Q: The target is single-stranded DNA-binding protein from Tetrasphaera.

Target sequence: MTAKTTPKATLPLTEPAAAGSCNTVLLRGRVSAVEETRVMPSGDELRTLRLVVPRVPVKGRKATVDTIDIACWTAATRRIAGRLGPGDEVAVTGSLHRRFFKTPAGAASRYEVEAAEIRRVSAPPGE

Starting minibinder sequence: GLSPEEQAQMEELLRLQDELERLYQENKGRLTREERRRFAGFANYSDARLTARALRKYRRRLR

The two are predicted to dock like this:
């Protein structure tokens, strides 16, 4: 009998796919602050949520966290963020963006998370 | 290091911010109190897209 033959992979597209990139961030943490909505000169509205995300514990070391600013540029995410407060636990789906700005020492950048979805979550009982 | 694309983004942002600042300083007396308030601290939140939108808005408004 002939050797095992693998079927040719089916080509899924007849034209180049536009979807060759991915930029997805998933976070779960506790809210430490919710800023009031700020209106930019452009008219765009921004609400910033500060999220505290614990790092994976390592035996014999102090527990550490990351504090991550979440930018809410859509009405849906601003509304949800406005209902949150310090201590609420949330799950955030979004994207990571590098923002550039000018300093006295020259150009600088920072990475920010833009929220696509924010959900309040519950911790399981006494696990 | 920045990629060529990232460097271009940075340079465009800086150019747009300088232009918006000049427009603001030259015209702030024609803006409402609310409009001037929106410029306070804007650089901390701006990016090129938002800065360009602000420029288009106020160039039209302030002809």
């Amino acid at each position: 009998m002939t050797a095992k033959t693998t079927p040719k992979a089916t080509l899924p597209l007849t034209e180049p796919a536009a979807a060759g990139s991915c930029n997805t961030v998933l976070l779960r943490g506790r809210v430490s602050a919710v800023e009031e909505t700020r209106v930019m000169p452009s008219g765009d509205e921004l609400r910033t949520l500060r999220l505290v995300v614990p790092r994976v514990p390592v035996k014999g070391r102090k527990a550490t966290v990351d504090t991550i600013d979440i930018a809410c540029w859509t009405a849906a995410t601003r509304r949800i963020a406005g209902r949150l407060g310090p201590g609420d636990e949330v799950a955030v789906t979004g994207s990571l963006h590098r923002r550039f700005f000018k300093t006295p020492a020259g150009a600088a950048s920072r990475y920010e998370v833009e929220a696509a979805e924010i959900r309040r979550v519950s911790a399981p009982p006494g696990e | 290091g920045l990629s060529p694309e990232e460097q271009a983004q940075m340079e465009e942002l800086l150019r747009l911010q300088d232009e918006l600042e000049r427009l603001y300083q030259e015209n702030k007396g024609r803006l409402t109190r609310e409009e001037r308030r929106r410029f306070a601290g804007f650089a901390n939140y701006s990016d090129a897209r938002l800065t360009a939108r602000a420029l288009r808005k106020y160039r039209r408004r302030l002809r």

A: All structures and binding outcomes here are computed predictions, not experimental measurements.

Q: Does the binder mutation F42G loosen its hold on the target?

A: Yes, the predicted hold is reduced. In helix 2, F42 rests against target M40 and P41. Glycine probably forfeits that hydrophobic contact, and the mutant cannot be placed confidently.

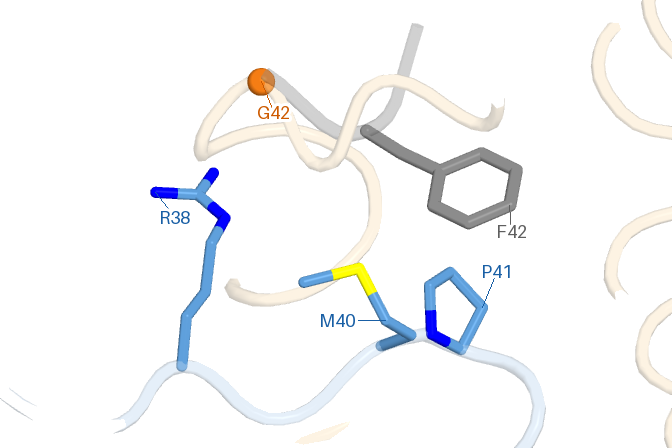
F42G overlaid on the parent's pose, with the old side chain gray, the new residue orange and target R38, M40 and P41 blue. Each close-up shows one of several predicted models, with close polar atoms joined by dashes; the discussion ignores those that don't recur across predictions.

Q: What does L13K do to binding?

A: It weakens predicted binding. L13, in helix 1, lies against target F100. No reliable pose emerges, but a positive charge may suit this basic target strand poorly.

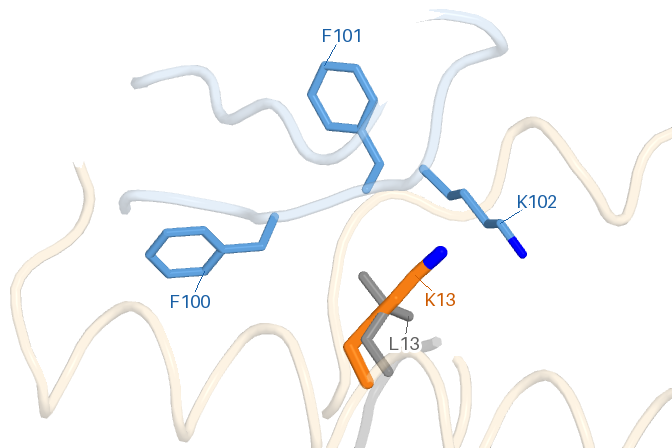
L13K beside target F100, F101 and K102.

Q: Does L14Y strengthen, weaken or preserve binding?

A: Weakens it greatly, by this estimate. Helix 1's L14 touches target K102. Tyrosine may be too bulky there, though its placement is uncertain.

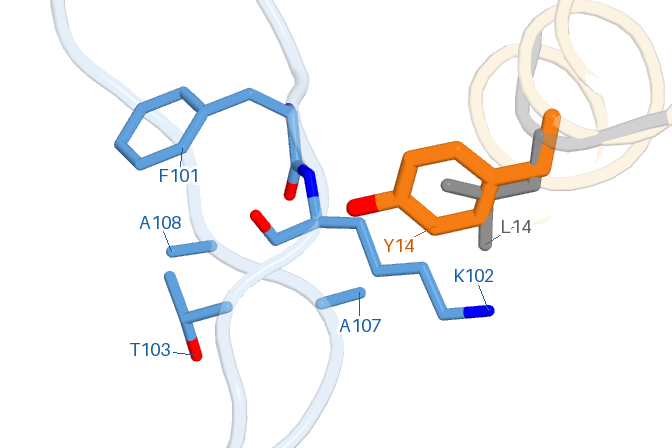
L14Y overlaid on the parent's pose, near target F101, K102 and A107.

Q: Does R53I make this a weaker binder?

A: Yes, much weaker in the prediction. R53, in helix 3, forms a salt bridge with target D44. Isoleucine cannot pair with that charge, which may explain why no dependable pose remains.

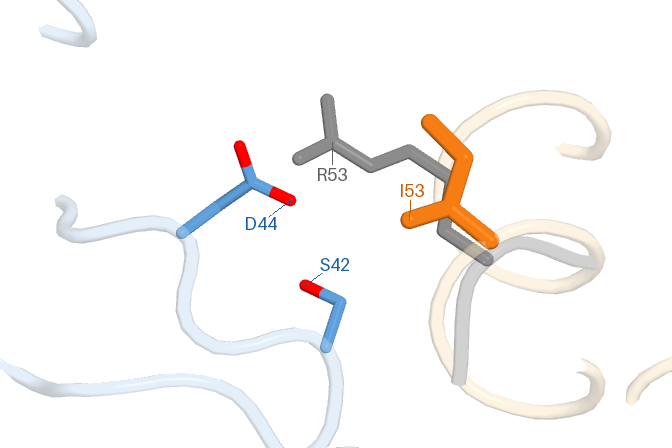
R53I overlaid on the parent's pose, near target S42 and D44.

Q: Is binding preserved in L14E/G41L/L50E?

A: No, predicted binding is reduced. In the parent, L14 meets target K102, G41 in helix 2 grazes target R38, and L50 in helix 3 contacts target D44 and W73. Glutamate might repel D44, but the pose is uncertain and no mutation can be singled out.

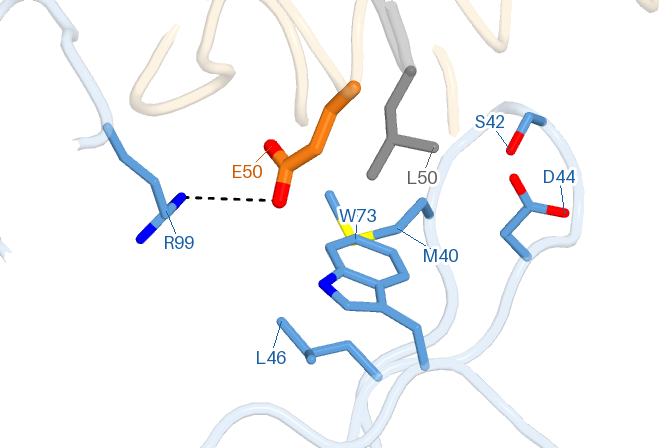
L50E amid target M40, D44 and W73.

Q: Does R53H loosen the binder's hold?

A: Yes, the predicted hold falls sharply, leaving no trustworthy pose. Histidine, shorter and mostly uncharged, probably cannot replace arginine's salt bridge to target D44.

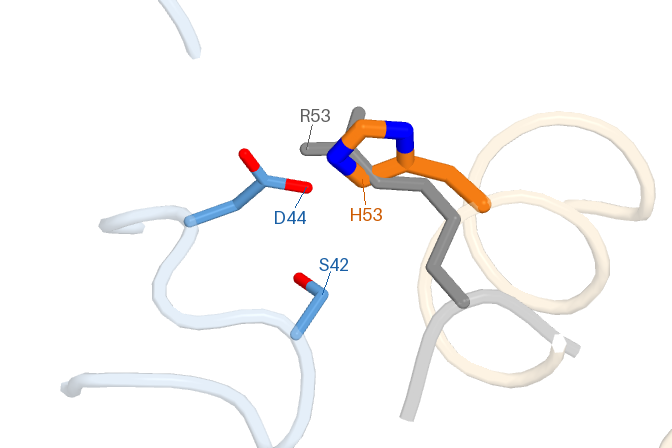
R53H beside target S42 and D44.

Q: What does L13E do to binding?

A: It strengthens predicted binding, and this mutant becomes the parent. Glutamate keeps the contact with target F100 and adds a hydrogen bond to its backbone, probably as an acceptor, a role neither leucine nor lysine can fill. Binder Q17 also bonds to that backbone, and L14 reaches target F101.

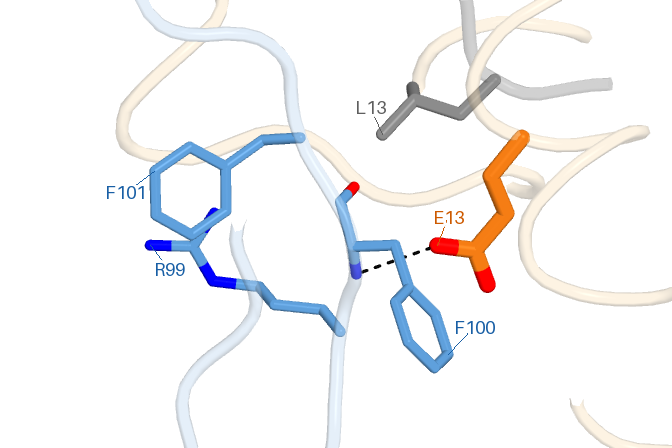
L13E beside target R99, F100 and F101.

Q: Does Q17L/F39Y/L50F strengthen, weaken or preserve binding?

A: Weakens it, by this estimate. Leucine cannot reproduce Q17's hydrogen bonds to the target backbone at F100 and K102. The other mutations enlarge side chains facing target P41 and W73. With the pose unresolved, any could be responsible.

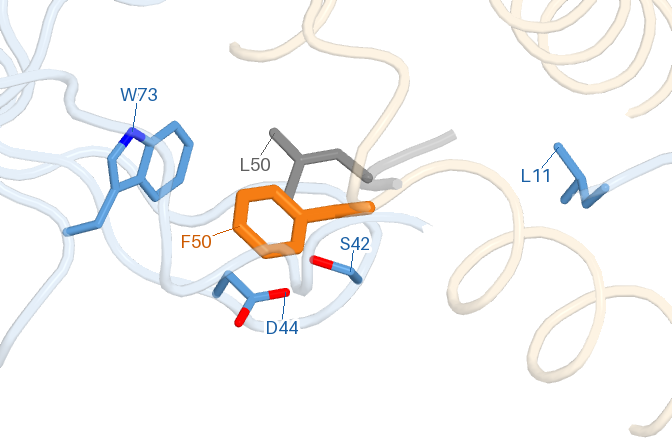
L50F near target S42, D44 and W73.

Q: Does M10F/A40I/A43L make a weaker binder?

A: Yes, far weaker, as modelled. In the parent, M10 touches target F100, A40 makes a backbone hydrogen bond to target R38, and A43 skims target R99 and F101. The larger side chains may crowd the interface, but there is no reliable pose to confirm it.

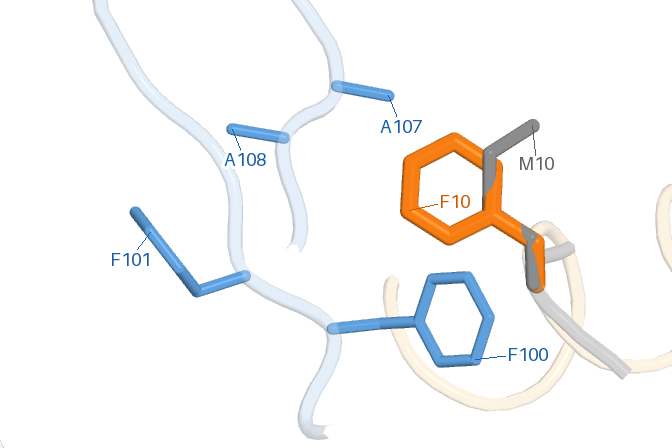
M10F near target F100, F101 and A107.

Q: Is binding preserved in E13L/F39L/F42N?

A: No, predicted binding drops and the pose becomes uncertain. The mutant gives up E13's hydrogen bond to target F100 and both helix 2 rings against target P41. Each loss may contribute.

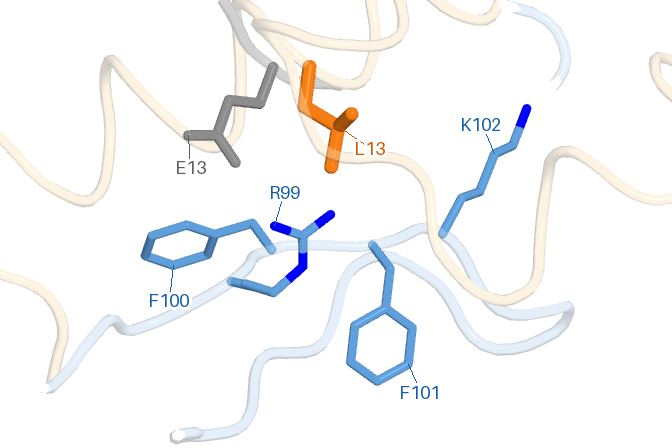
E13L beside target R99, F100, F101 and K102.

Q: Does R38A/G41N/N44R loosen the binder's hold?

A: No, the predicted hold becomes firmer, and all three mutations carry forward. A38 keeps contact with target M40 and P41 but loses V39. Unlike glycine, N41 settles against target R38 and hydrogen-bonds to the V39 backbone. R44 loses N44's backbone bond to target R99, while binder Y45 gains a hydrogen bond to R99 and contact with target W73. The new bonds may help, but the mutations' effects cannot be separated.

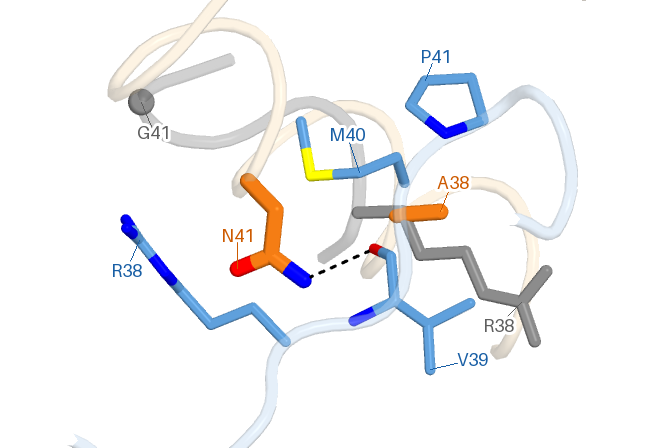
R38A and G41N beside target R38, V39, M40 and P41.

Q: What does R53N do to binding?

A: It weakens predicted binding. Asparagine only brushes target S42 and D44, losing the salt bridge, and binder Y45 loses its bond to target R99. As with isoleucine and histidine, arginine's reach and charge seem to be missed.

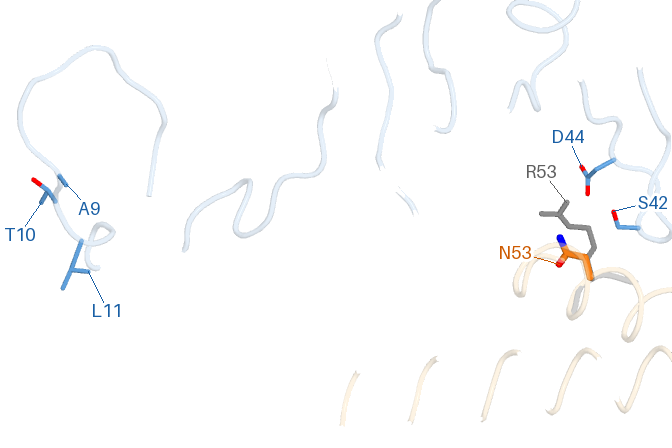
R53N near target S42 and D44.

Q: Does Y45F strengthen, weaken or preserve binding?

A: Weakens it, by this estimate. Y45, on the binder's strand, hydrogen-bonds to target R99 and E112. Phenylalanine retains contact with target M40 and L46 but loses W73, R99 and E112, suggesting that the hydroxyl anchors the ring.

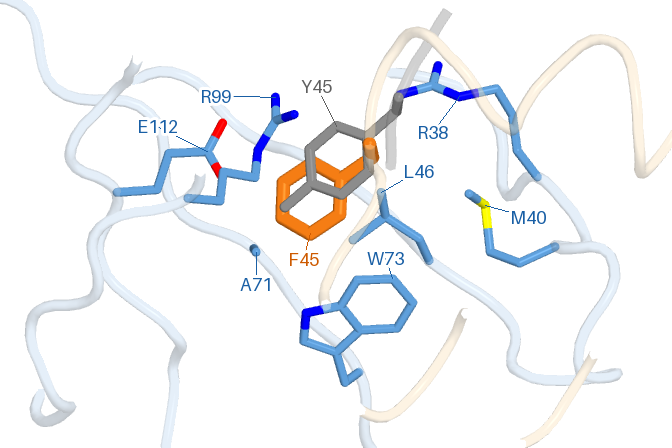
Y45F amid target M40, L46, W73, R99 and E112.

Q: Does D47F make a weaker binder?

A: Yes, a far weaker one is predicted. On the binder's strand, D47 sits near the like-charged target E114, whereas phenylalanine contacts target W73 and R99. That looks favorable, but binder Q9 and Q17 lose hydrogen bonds to the target backbone at R98 and K102, so the ring may disturb helix 1's seating.

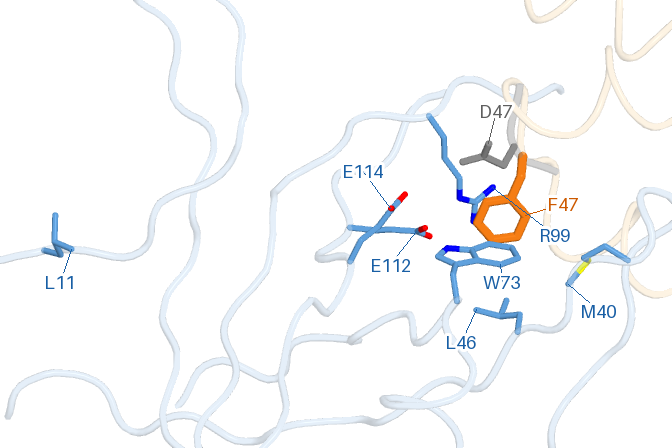
D47F near target W73, R99 and E114.

Q: Is binding preserved in Q9L?

A: No, it is predicted to fall. Q9, in helix 1, hydrogen-bonds to the target's R98 backbone and leans on F100. Leucine makes no lasting contact, and binder Y45 loses its bond to target R99. These losses apparently outweigh a new bond from binder D47 to target H97.

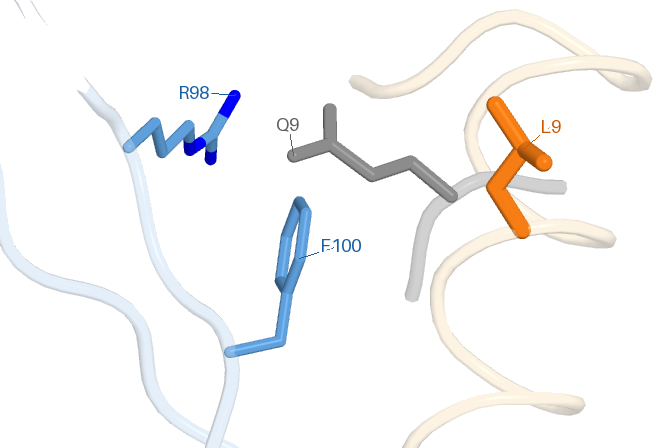
Q9L beside target R98 and F100.

Q: Does T51N loosen the binder's hold?

A: No, the predicted hold becomes much firmer, making this the parent. Neither residue at this helix 3 position steadily touches the target. Binder Q17 gains contact with target K102 but loses its bond to F100, and binder N41 leaves target M40. The contacts do not explain the gain.

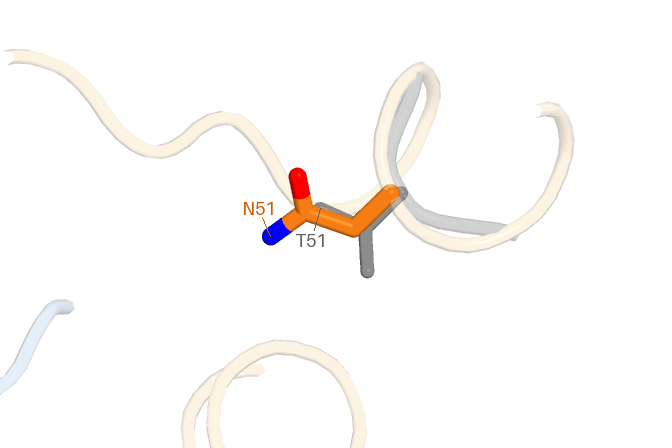
T51N, with no target residue close enough to draw.

Q: What does Y58W do to binding?

A: Nothing notable; predicted binding holds steady, and the parent keeps Y58. This helix 3 tyrosine rests on target P41, while tryptophan hydrogen-bonds to that proline's backbone, perhaps an even trade.

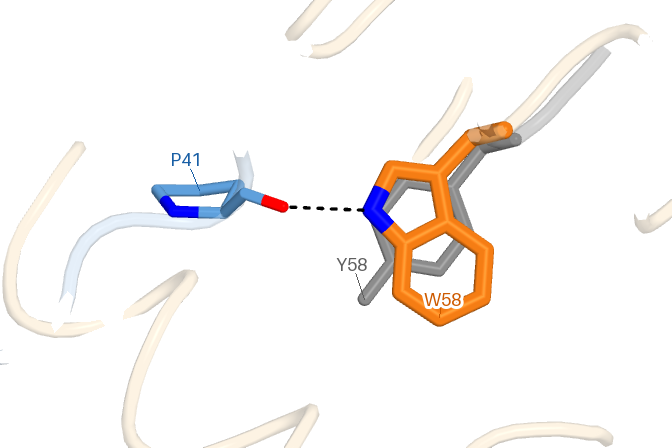
Y58W beside target P41.

Q: Does E6K/E13D/Y58R strengthen, weaken or preserve binding?

A: Weakens it greatly, by this estimate, with no credible pose. E6K reverses a helix 1 charge paired with target R98, E13D shortens the reach to target F100, and Y58R removes a ring from target P41. Their separate costs are unknown.

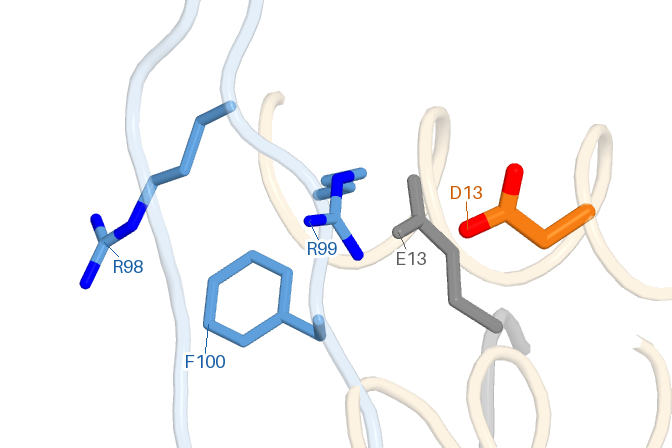
E13D overlaid on the parent's pose, near target R98, R99 and F100.

Q: Does Q9H make a weaker binder?

A: Not weaker, just about equivalent in the prediction, so Q9 stays. Histidine loses the bond to target R98's backbone but, unlike leucine, still touches target F100, which may matter more. Binder E6 loses its salt bridge to target R98, while D47 gains a hydrogen bond to target H97.

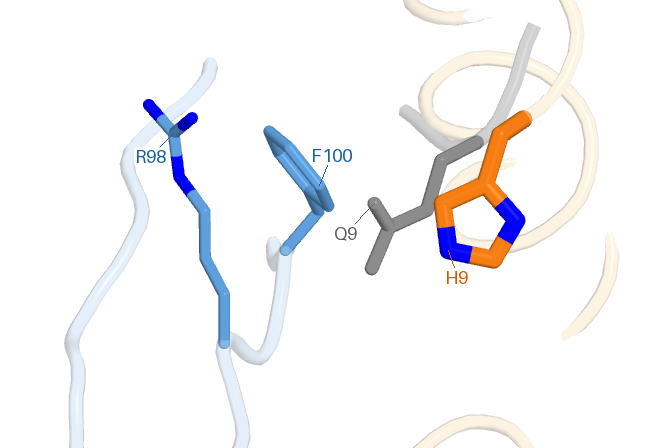
Q9H beside target R98 and F100.

Q: Which design is best overall?

A: The one carrying L13E/R38A/G41N/N44R/T51N, predicted to bind far better than the start, with a confidently modelled interface.

Final sequence: GLSPEEQAQMEEELRLQDELERLYQENKGRLTREERRAFANFARYSDARLNARALRKYRRRLR

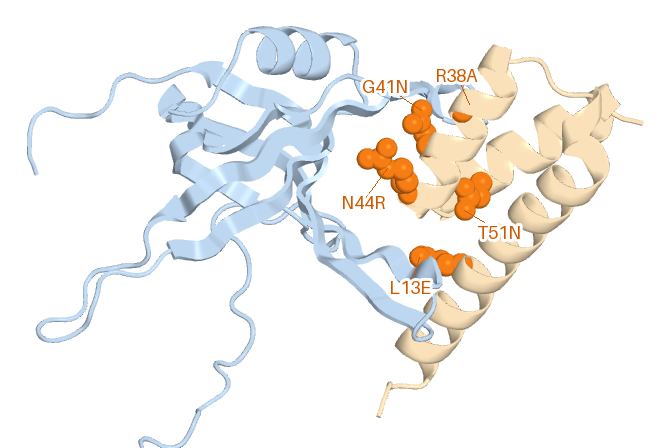
The final complex, with the target pale blue, the binder pale orange and side chains that differ from the start as orange spheres.

Q: What does this target want from a binder?

A: The predictions favor helix 1 side chains that both pack and hydrogen-bond along target R98 to K102: glutamate at 13, glutamine or histidine at 9, and probably glutamine at 17. They also favor tyrosine at 45, bonding to target R99 and E112, and arginine at 53, paired with target D44. Binder rings at 39, 42 and 58 surround target P41, with N41 bonding to the nearby backbone. Asparagine at 51 helps for reasons unclear.

They disfavor lysine at binder position 13, leucine at 9, glycine at 42, shorter uncharged residues at 53 and removal of Y45's hydroxyl. Added rings at 14 or 47 are especially costly to predicted binding, even where, as at 47, the ring makes new contacts.